The target was small ribosomal subunit protein bS6 from Desulforudis audaxviator.

Target sequence: MRQYEVMYILKPDLEDEESTQLIEKFSKIITDRDGEITELNRWGKRRLAYEIKDYREGHYVVMKCRAEHAAAQELDRVFRITDGLLRHMIIRED

Starting minibinder: MEEIIKKLESIKVSLNALKKSGSYPEEDADKAIDLINKSIELLKEEPSEELLNKYARIRMELDKVEAQGGSVPPLDEFRKILEAQYEKVKAAQ

Computed backbone of the complex, before any changes:
């Protein structure tokens, strides 16, 4: 088990329910693989540091978790194929 | 490397000036200065997956700073240097 910090930015025009479903989906990838979500912070809509795909705002989510490497890899794979994301980062803390 | 360090030091001077004039939030400016200091230390390390991860951390923290305090020209310069270093380390892997 390793500690990870995950940041992802959702499209600002997603409905609240859609955003919640995505957040739950990503969290479940970790918990289904015997991982633990230690923090989940929804920062809300913020200006982007730079324009991404013609968006100047995004919904920032920061998640800290303990997970096996394989779970973090699966999360990364799912992030790459998810349409509602503008940006994602997964960082090993330890 | 000396050229990059000089640019990063100059960016810290600019951020301090913005902080003192009230043109940028003090906490966000201080955090950005800390990230620049960490970036200078990383210039001394040999390329590795661990170094790449350390640069990725700084990139994430800078995103957080700009999300809270906004973007200003000194931070744009820092980001350009940071992204160039990240890509250089990544290419060495």
């Amino acid at each position: 088990m390793r500690q990870y910090e995950v940041m992802y930015i959702l499209k600002p025009d997603l409905e609240d329910e859609e955003s919640t479903q995505l957040i739950e989906k990503f969290s479940k990838i970790i918990t289904d693989r015997d991982g633990e979500i230690t923090e989940l912070n929804r920062w809300g809509k913020r200006r982007l540091a730079y324009e991404i795909k013609d968006y100047r705002e995004g919904h920032y989510v920061v998640m800290k978790c303990r997970a096996e490497h394989a779970a973090a890899q699966e999360l990364d794979r799912v992030f790459r194929i998810t349409d509602g994301l503008l940006r994602h980062m997964i960082i090993r803390e330890d | 490397m000396e050229e990059i360090i000089k640019k990063l030091e100059s960016i810290k001077v600019s951020l301090n000036a913005l902080k003192k004039s009230g043109s940028y939030p003090e906490e966000d400016a201080d955090k950005a200065i800390d990230l620049i200091n960490k970036s200078i230390e990383l210039l001394k390390e040999e390329p590795s997956e661990e170094l790449l991860n350390k640069y990725a951390r700084i990139r994430m923290e800078l995103d957080k700073v700009e999300a809270q305090g906004g973007s200003v020209p000194p931070l744009d310069e820092f980001r350009k240097i940071l992204e160039a270093q990240y890509e250089k380390v990544k290419a060495a892997q």

All structures and outcomes here were computed, and none was measured at the bench.

## Candidate 1

Glu61His/Arg79Lys was classed as reducing predicted affinity. It removed an acid from binder helix 3 and exchanged one base for another in helix 4. Neither this candidate nor the starting design, the first incumbent, could be placed reliably on the target, so no contacts explained the difference.

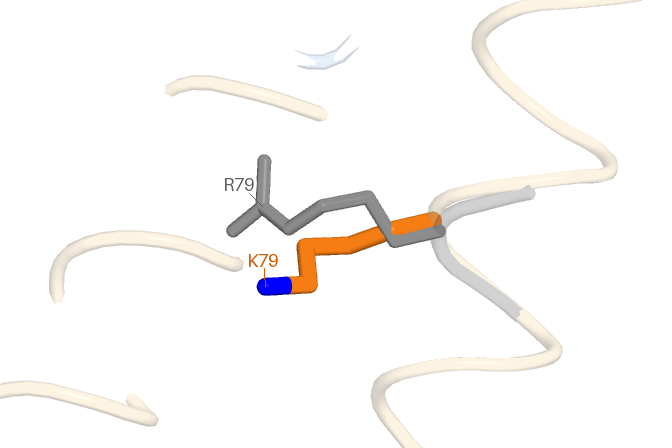
Arg79Lys, with the old binder superposed on the new pose, the old side chain gray and the new one orange; target residues, blue in close-ups, are too distant to appear. Here and below, any dashes link polar atoms that lie close in one sampled model; the description keeps to bonds found in a majority of the models.

## Candidate 2

With Arg57Val/Arg79Val, modelled affinity fell. Two long, charged side chains in binder helices 3 and 4 became short, branched hydrophobes. Valine generally suits helices less well than arginine, but the binding mode remained too uncertain to assign a cause.

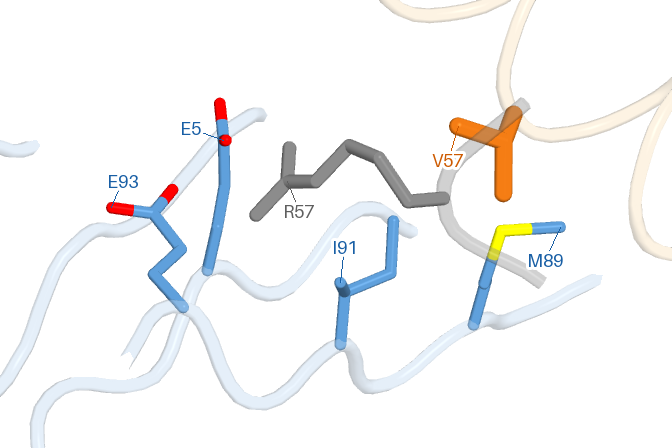
Arg57Val, with target Glu5, Met89, Ile91 and Glu93.

## Candidate 3

Asn53Tyr gave a loss in predicted affinity. A small amide on binder helix 3 became an aromatic ring, offering more surface to bury, yet no dependable pose emerged to show a partner for it.

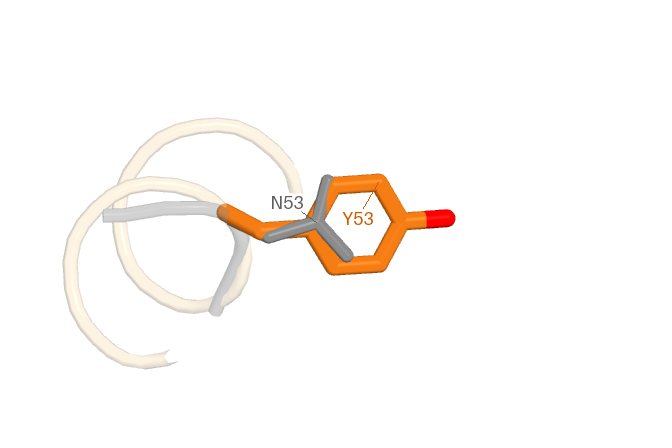
Asn53Tyr, with the old binder superposed on the new pose and no target residue within range.

## Candidate 4

Swapping in Met60Phe/Asp76Asn left a weaker predicted binder. Flexible methionine in helix 3 gave way to a rigid ring, and helix 4 lost a negative charge. With the docking unresolved, the two contributions could not be separated.

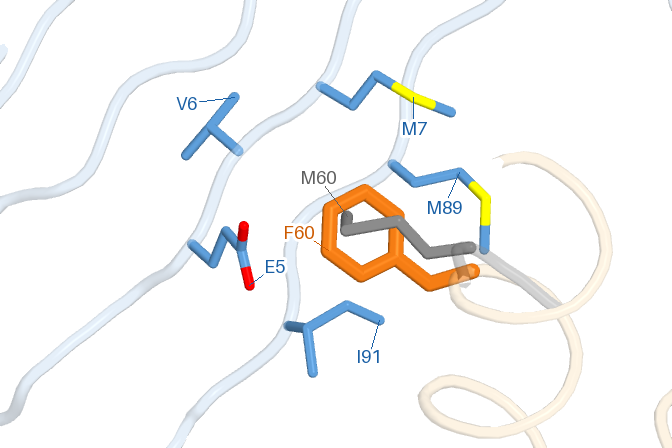
Met60Phe, with target Glu5, Val6, Met7, Met89 and Ile91.

## Candidate 5

Ala56Phe undermined the modelled interaction. This single change put a bulky benzyl group where binder helix 3 had carried only a methyl. The extra bulk may have been unwelcome, although there were no trustworthy contacts to confirm that.

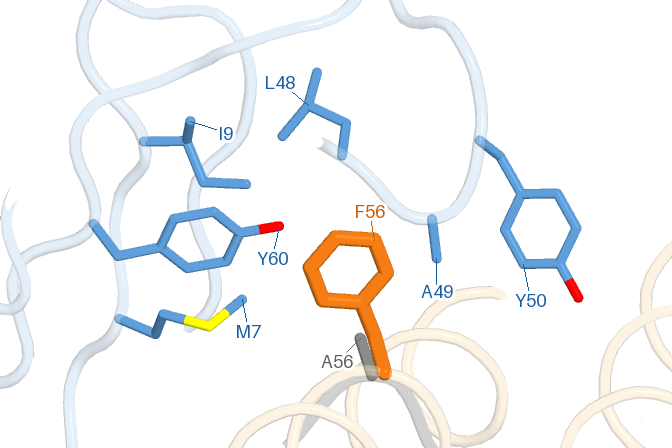
Ala56Phe, with the old binder superposed on the new pose, beside target Met7, Ile9, Leu48, Ala49, Tyr50 and Tyr60.

## Candidate 6

Met60Val/Arg79Val came out as affinity-reducing in the predictions. Both binder side chains became shorter and branched close to the backbone, and helix 4 lost a positive charge. The placement stayed ambiguous, and the starting design remained the incumbent.

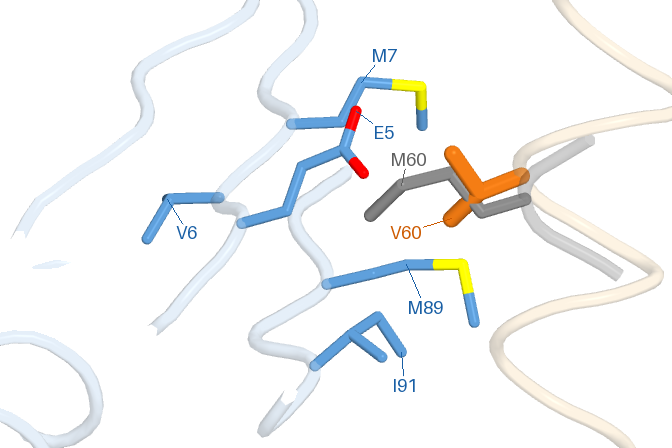
Met60Val, with target Glu5, Val6, Met7, Met89 and Ile91.

## Candidate 7

When the binder took on Ala56Ile/Arg59Gln, its computed affinity dropped. Helix 3 gained a branched hydrophobe and, about a turn along, traded a positive charge for a neutral amide. No credible complex was available to show which mattered.

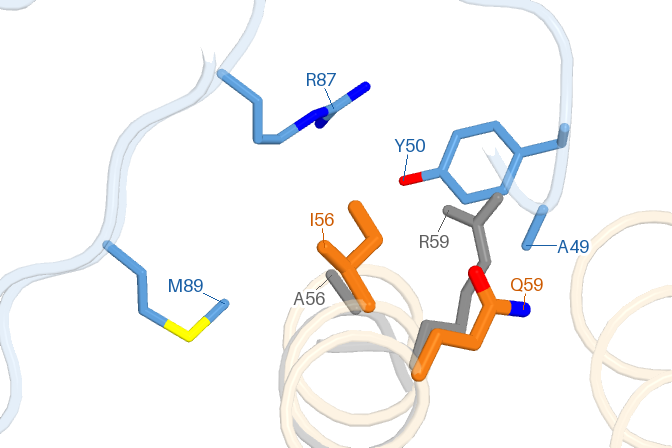
Ala56Ile/Arg59Gln, with the old binder superposed on the new pose, beside target Ala49, Tyr50, Arg87 and Met89.

## Candidate 8

Arg57Ile/Gln68Ile led to a predicted affinity loss. Two polar side chains on binder helix 3, both capable of hydrogen bonding, became pure hydrocarbon. Making the helix greasier in this way did not settle it onto the target.

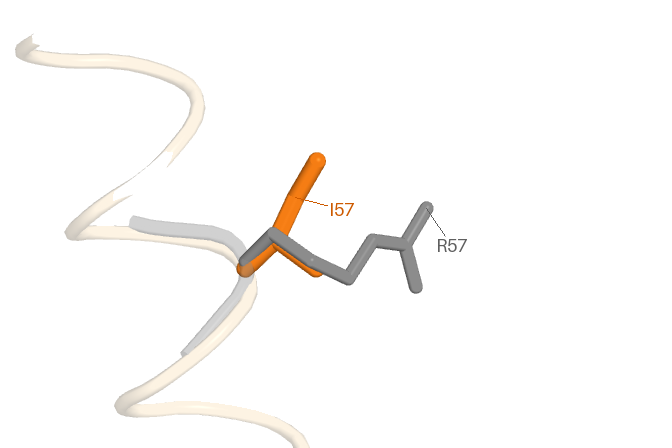
Arg57Ile, with the old binder superposed on the new pose and no target residue near enough to draw.

## Candidate 9

Introducing Arg79Tyr was predicted to weaken binding. Tyrosine kept a flat, hydrogen-bonding group on binder helix 4 while dropping the charge. The pose was still doubtful, leaving the loss without a structural explanation.

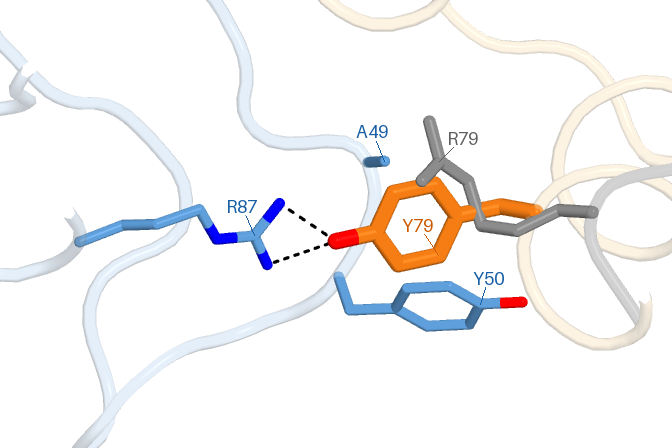
Arg79Tyr, with target Ala49, Tyr50 and Arg87.

## Candidate 10

With Ala56Tyr/Lys64Glu, the computed interaction suffered. Binder helix 3 received a large ring and a charge reversal together. The result echoed phenylalanine at position 56, but the second change and the uncertain geometry prevented blaming the ring alone.

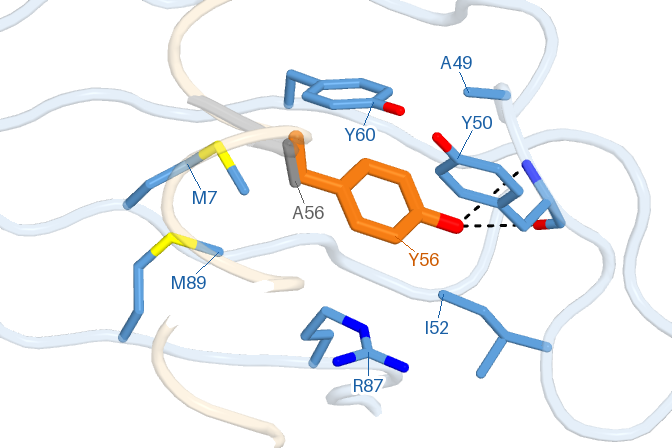
Ala56Tyr, with the old binder superposed on the new pose, beside target residues including Met7, Tyr50, Tyr60, Arg87 and Met89.

## Candidate 11

Met60Gly registered as lowering predicted affinity. It removed a hydrophobic side chain from binder helix 3 and made the backbone more flexible. Either could have been costly, and no reliable contacts distinguished them.

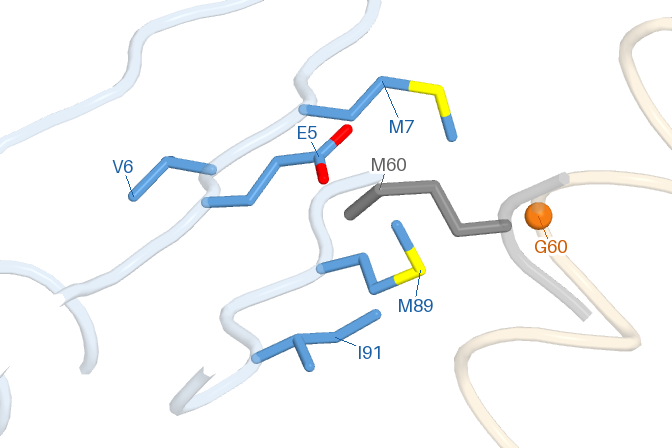
Met60Gly, with target Glu5, Val6, Met7, Met89 and Ile91.

## Candidate 12

Modelled affinity declined with Met60Ile/Glu66Tyr. Binder position 60 stayed hydrophobic but became branched, while an acid farther along helix 3 became aromatic. Again the binder found no convincing seat, and neither change was kept.

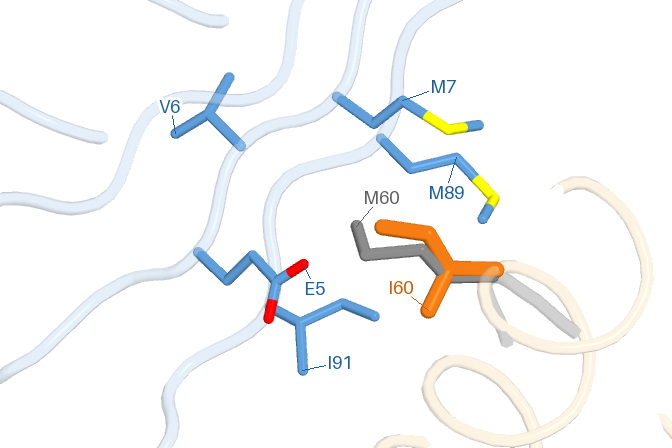
Met60Ile, with target Glu5, Val6, Met7, Met89 and Ile91.

## Candidate 13

Ala56Gly produced a large gain in predicted affinity and became the incumbent. Where there had been no reliable pose, binder helix 3 now lay against the target's strands, with Gly56 just grazing target Met89 and Ile91.

Glycine usually costs helix stability and has no side chain to bury, so the likeliest benefit was clearance: even alanine's methyl may have held the helix off the sheet. That reading fitted the poorer results with phenylalanine, isoleucine and tyrosine here, although the latter two came with other changes.

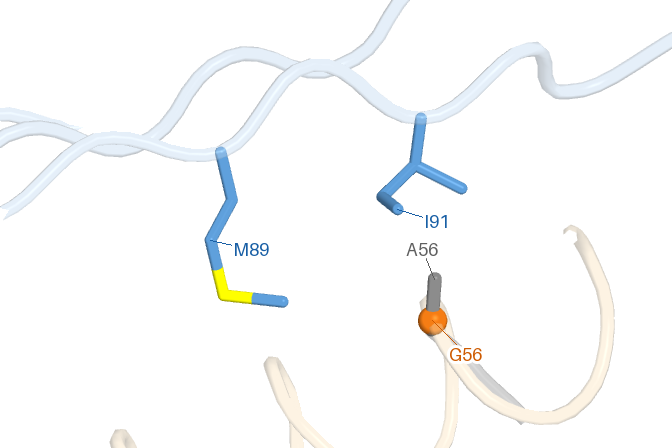
Ala56Gly, with target Met89 and Ile91.

## Candidate 14

Adding Asp63Ile/Glu66Gln made a far stronger predicted binder, and both helix 3 changes were carried forward with Gly56. Binder Asp63 had rested against target Met7 and formed a salt bridge with target Arg87; isoleucine packed against both. Binder Gln66 lay against target Ala49, as the glutamate had.

Target Arg87 found a new salt-bridge partner in binder Glu83 and was no longer close to the like charge of binder Arg79. Binder Lys64 also gained contact with target Met7. A hydrophobe plausibly suited that methionine better than a carboxylate did, with the charge pairing taken over by helix 4, but neither change was tried alone.

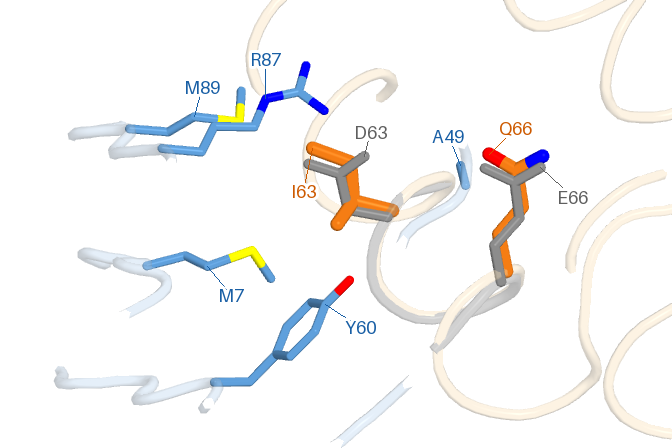
Asp63Ile/Glu66Gln, with target Met7, Ala49, Tyr60, Arg87 and Met89.

## Candidate 15

Pro25Ser/Asp28Tyr slightly reinforced the modelled interaction, and this candidate became the incumbent. Neither binder position, 25 in a loop or 28 in helix 2, touched the target consistently before or after. Elsewhere, binder Arg57 lost its packing against target Glu5. The contacts did not explain the small gain.

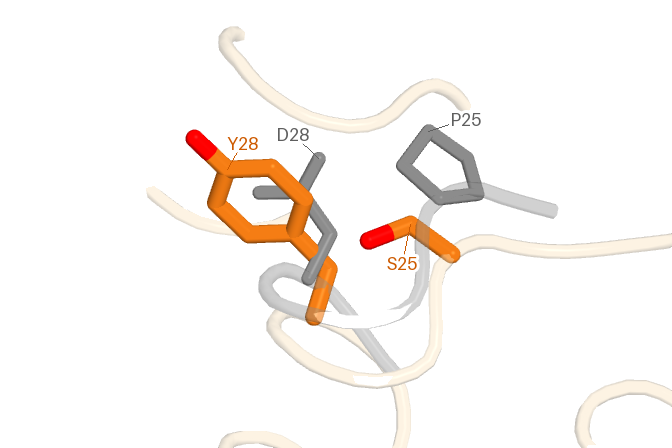
Pro25Ser/Asp28Tyr, with no target residue close enough to show.

## Candidate 16

Arg59Gln/Ala67Leu was predicted to be strongly affinity-reducing, and the incumbent stood. On binder helix 3, Arg59 had leaned on target Met89 despite lying near the positive charge of target Arg87. Glutamine removed that repulsion but only brushed either residue. Binder Ala67 had contacted target Tyr60, whereas leucine also reached target Trp43, Leu48 and Ala49.

Binder Arg57 regained packing against target Glu5, and binder Ser71 formed a hydrogen bond to the backbone of target Ala49. However, binder Met60, Ile63 and Lys64 lost their packing against target Val6, Arg87 and Trp43, respectively. The larger leucine may have shifted the helix, or the loss of arginine's long side chain may have loosened it; the pair left this open.

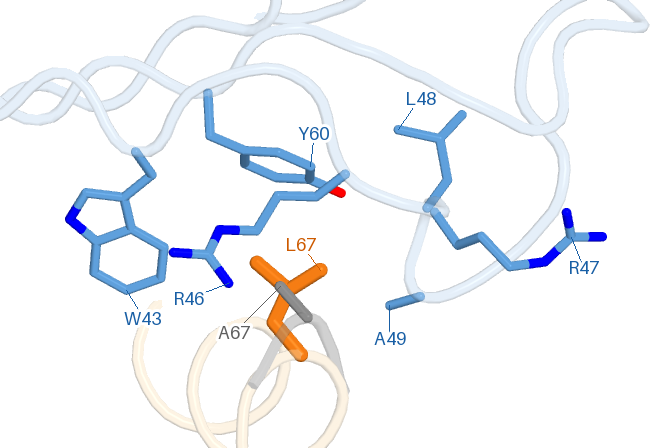
Ala67Leu, with target Trp43, Arg46, Arg47, Leu48, Ala49 and Tyr60.

## Candidate 17

With Ser71Met, predicted affinity held about steady, and the change was not kept. Serine in this binder loop had only skimmed target Ala49, while methionine lay against target Arg47, Leu48 and Ala49. Toward the far end of helix 3, binder Asn53 lost its packing against target Arg92, which may have offset the added contact.

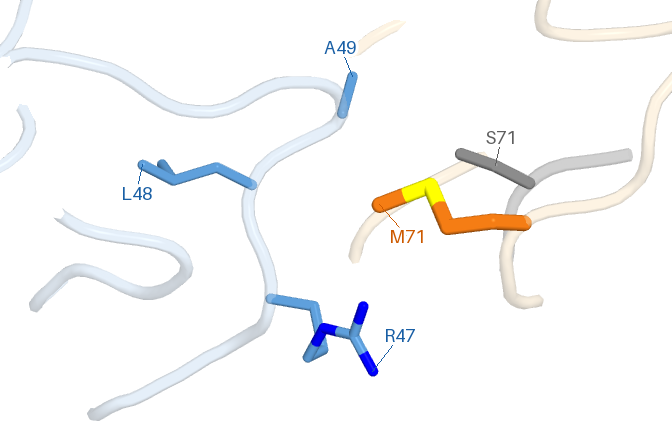
Ser71Met, with target Arg47, Leu48 and Ala49.

## The resulting design

The best design overall was candidate 15, carrying Pro25Ser/Asp28Tyr/Ala56Gly/Asp63Ile/Glu66Gln. It was predicted to bind far better than the start, with a confidently modelled interface.

Final sequence: MEEIIKKLESIKVSLNALKKSGSYSEEYADKAIDLINKSIELLKEEPSEELLNKYGRIRMELIKVQAQGGSVPPLDEFRKILEAQYEKVKAAQ

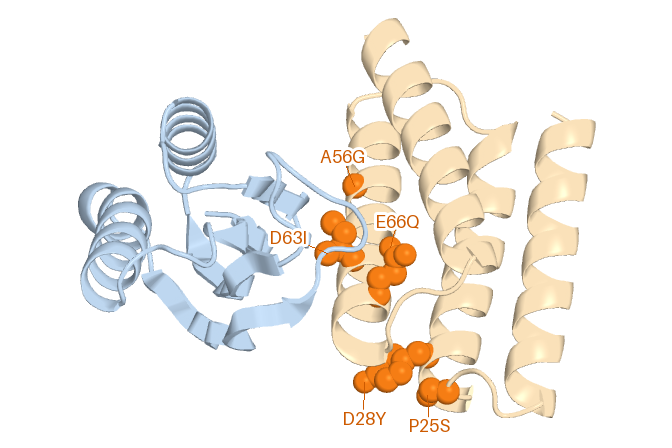
The whole final complex, with the target pale blue, the binder pale orange and the side chains that differ from the start as orange spheres.

## What the target wanted

The predictions favored a helix lying close against the target's sheet, with glycine at binder position 56 opposite target Met89 and Ile91. They also favored a hydrophobic centre: binder Met60 spanned target Glu5, Val6, Met7, Met89 and Ile91, while binder Ile63 covered target Met7 and Arg87.

Complementary charges surrounded that centre. Binder Arg57 and Lys64 paired with target Glu5, and binder Glu50 and Glu83 with target Arg92 and Arg87, respectively. Binder Asn53 hydrogen-bonded to the backbone of target Arg92. Further packing came from binder Arg59, Gln66, Ala67, Gln68 and Arg79, against target Met89, Ala49, Tyr60, Trp43 and Tyr50 in that order. Most of these roles were read from the model rather than isolated by single changes.

The predictions argued against bulk at binder position 56 and against combining Gln59 with Leu67. Replacing binder Met60 or Arg79 never helped, though those changes were tried only before a reliable pose existed. Extra contact at the edge brought no predicted benefit when packing along helix 3 was lost with it.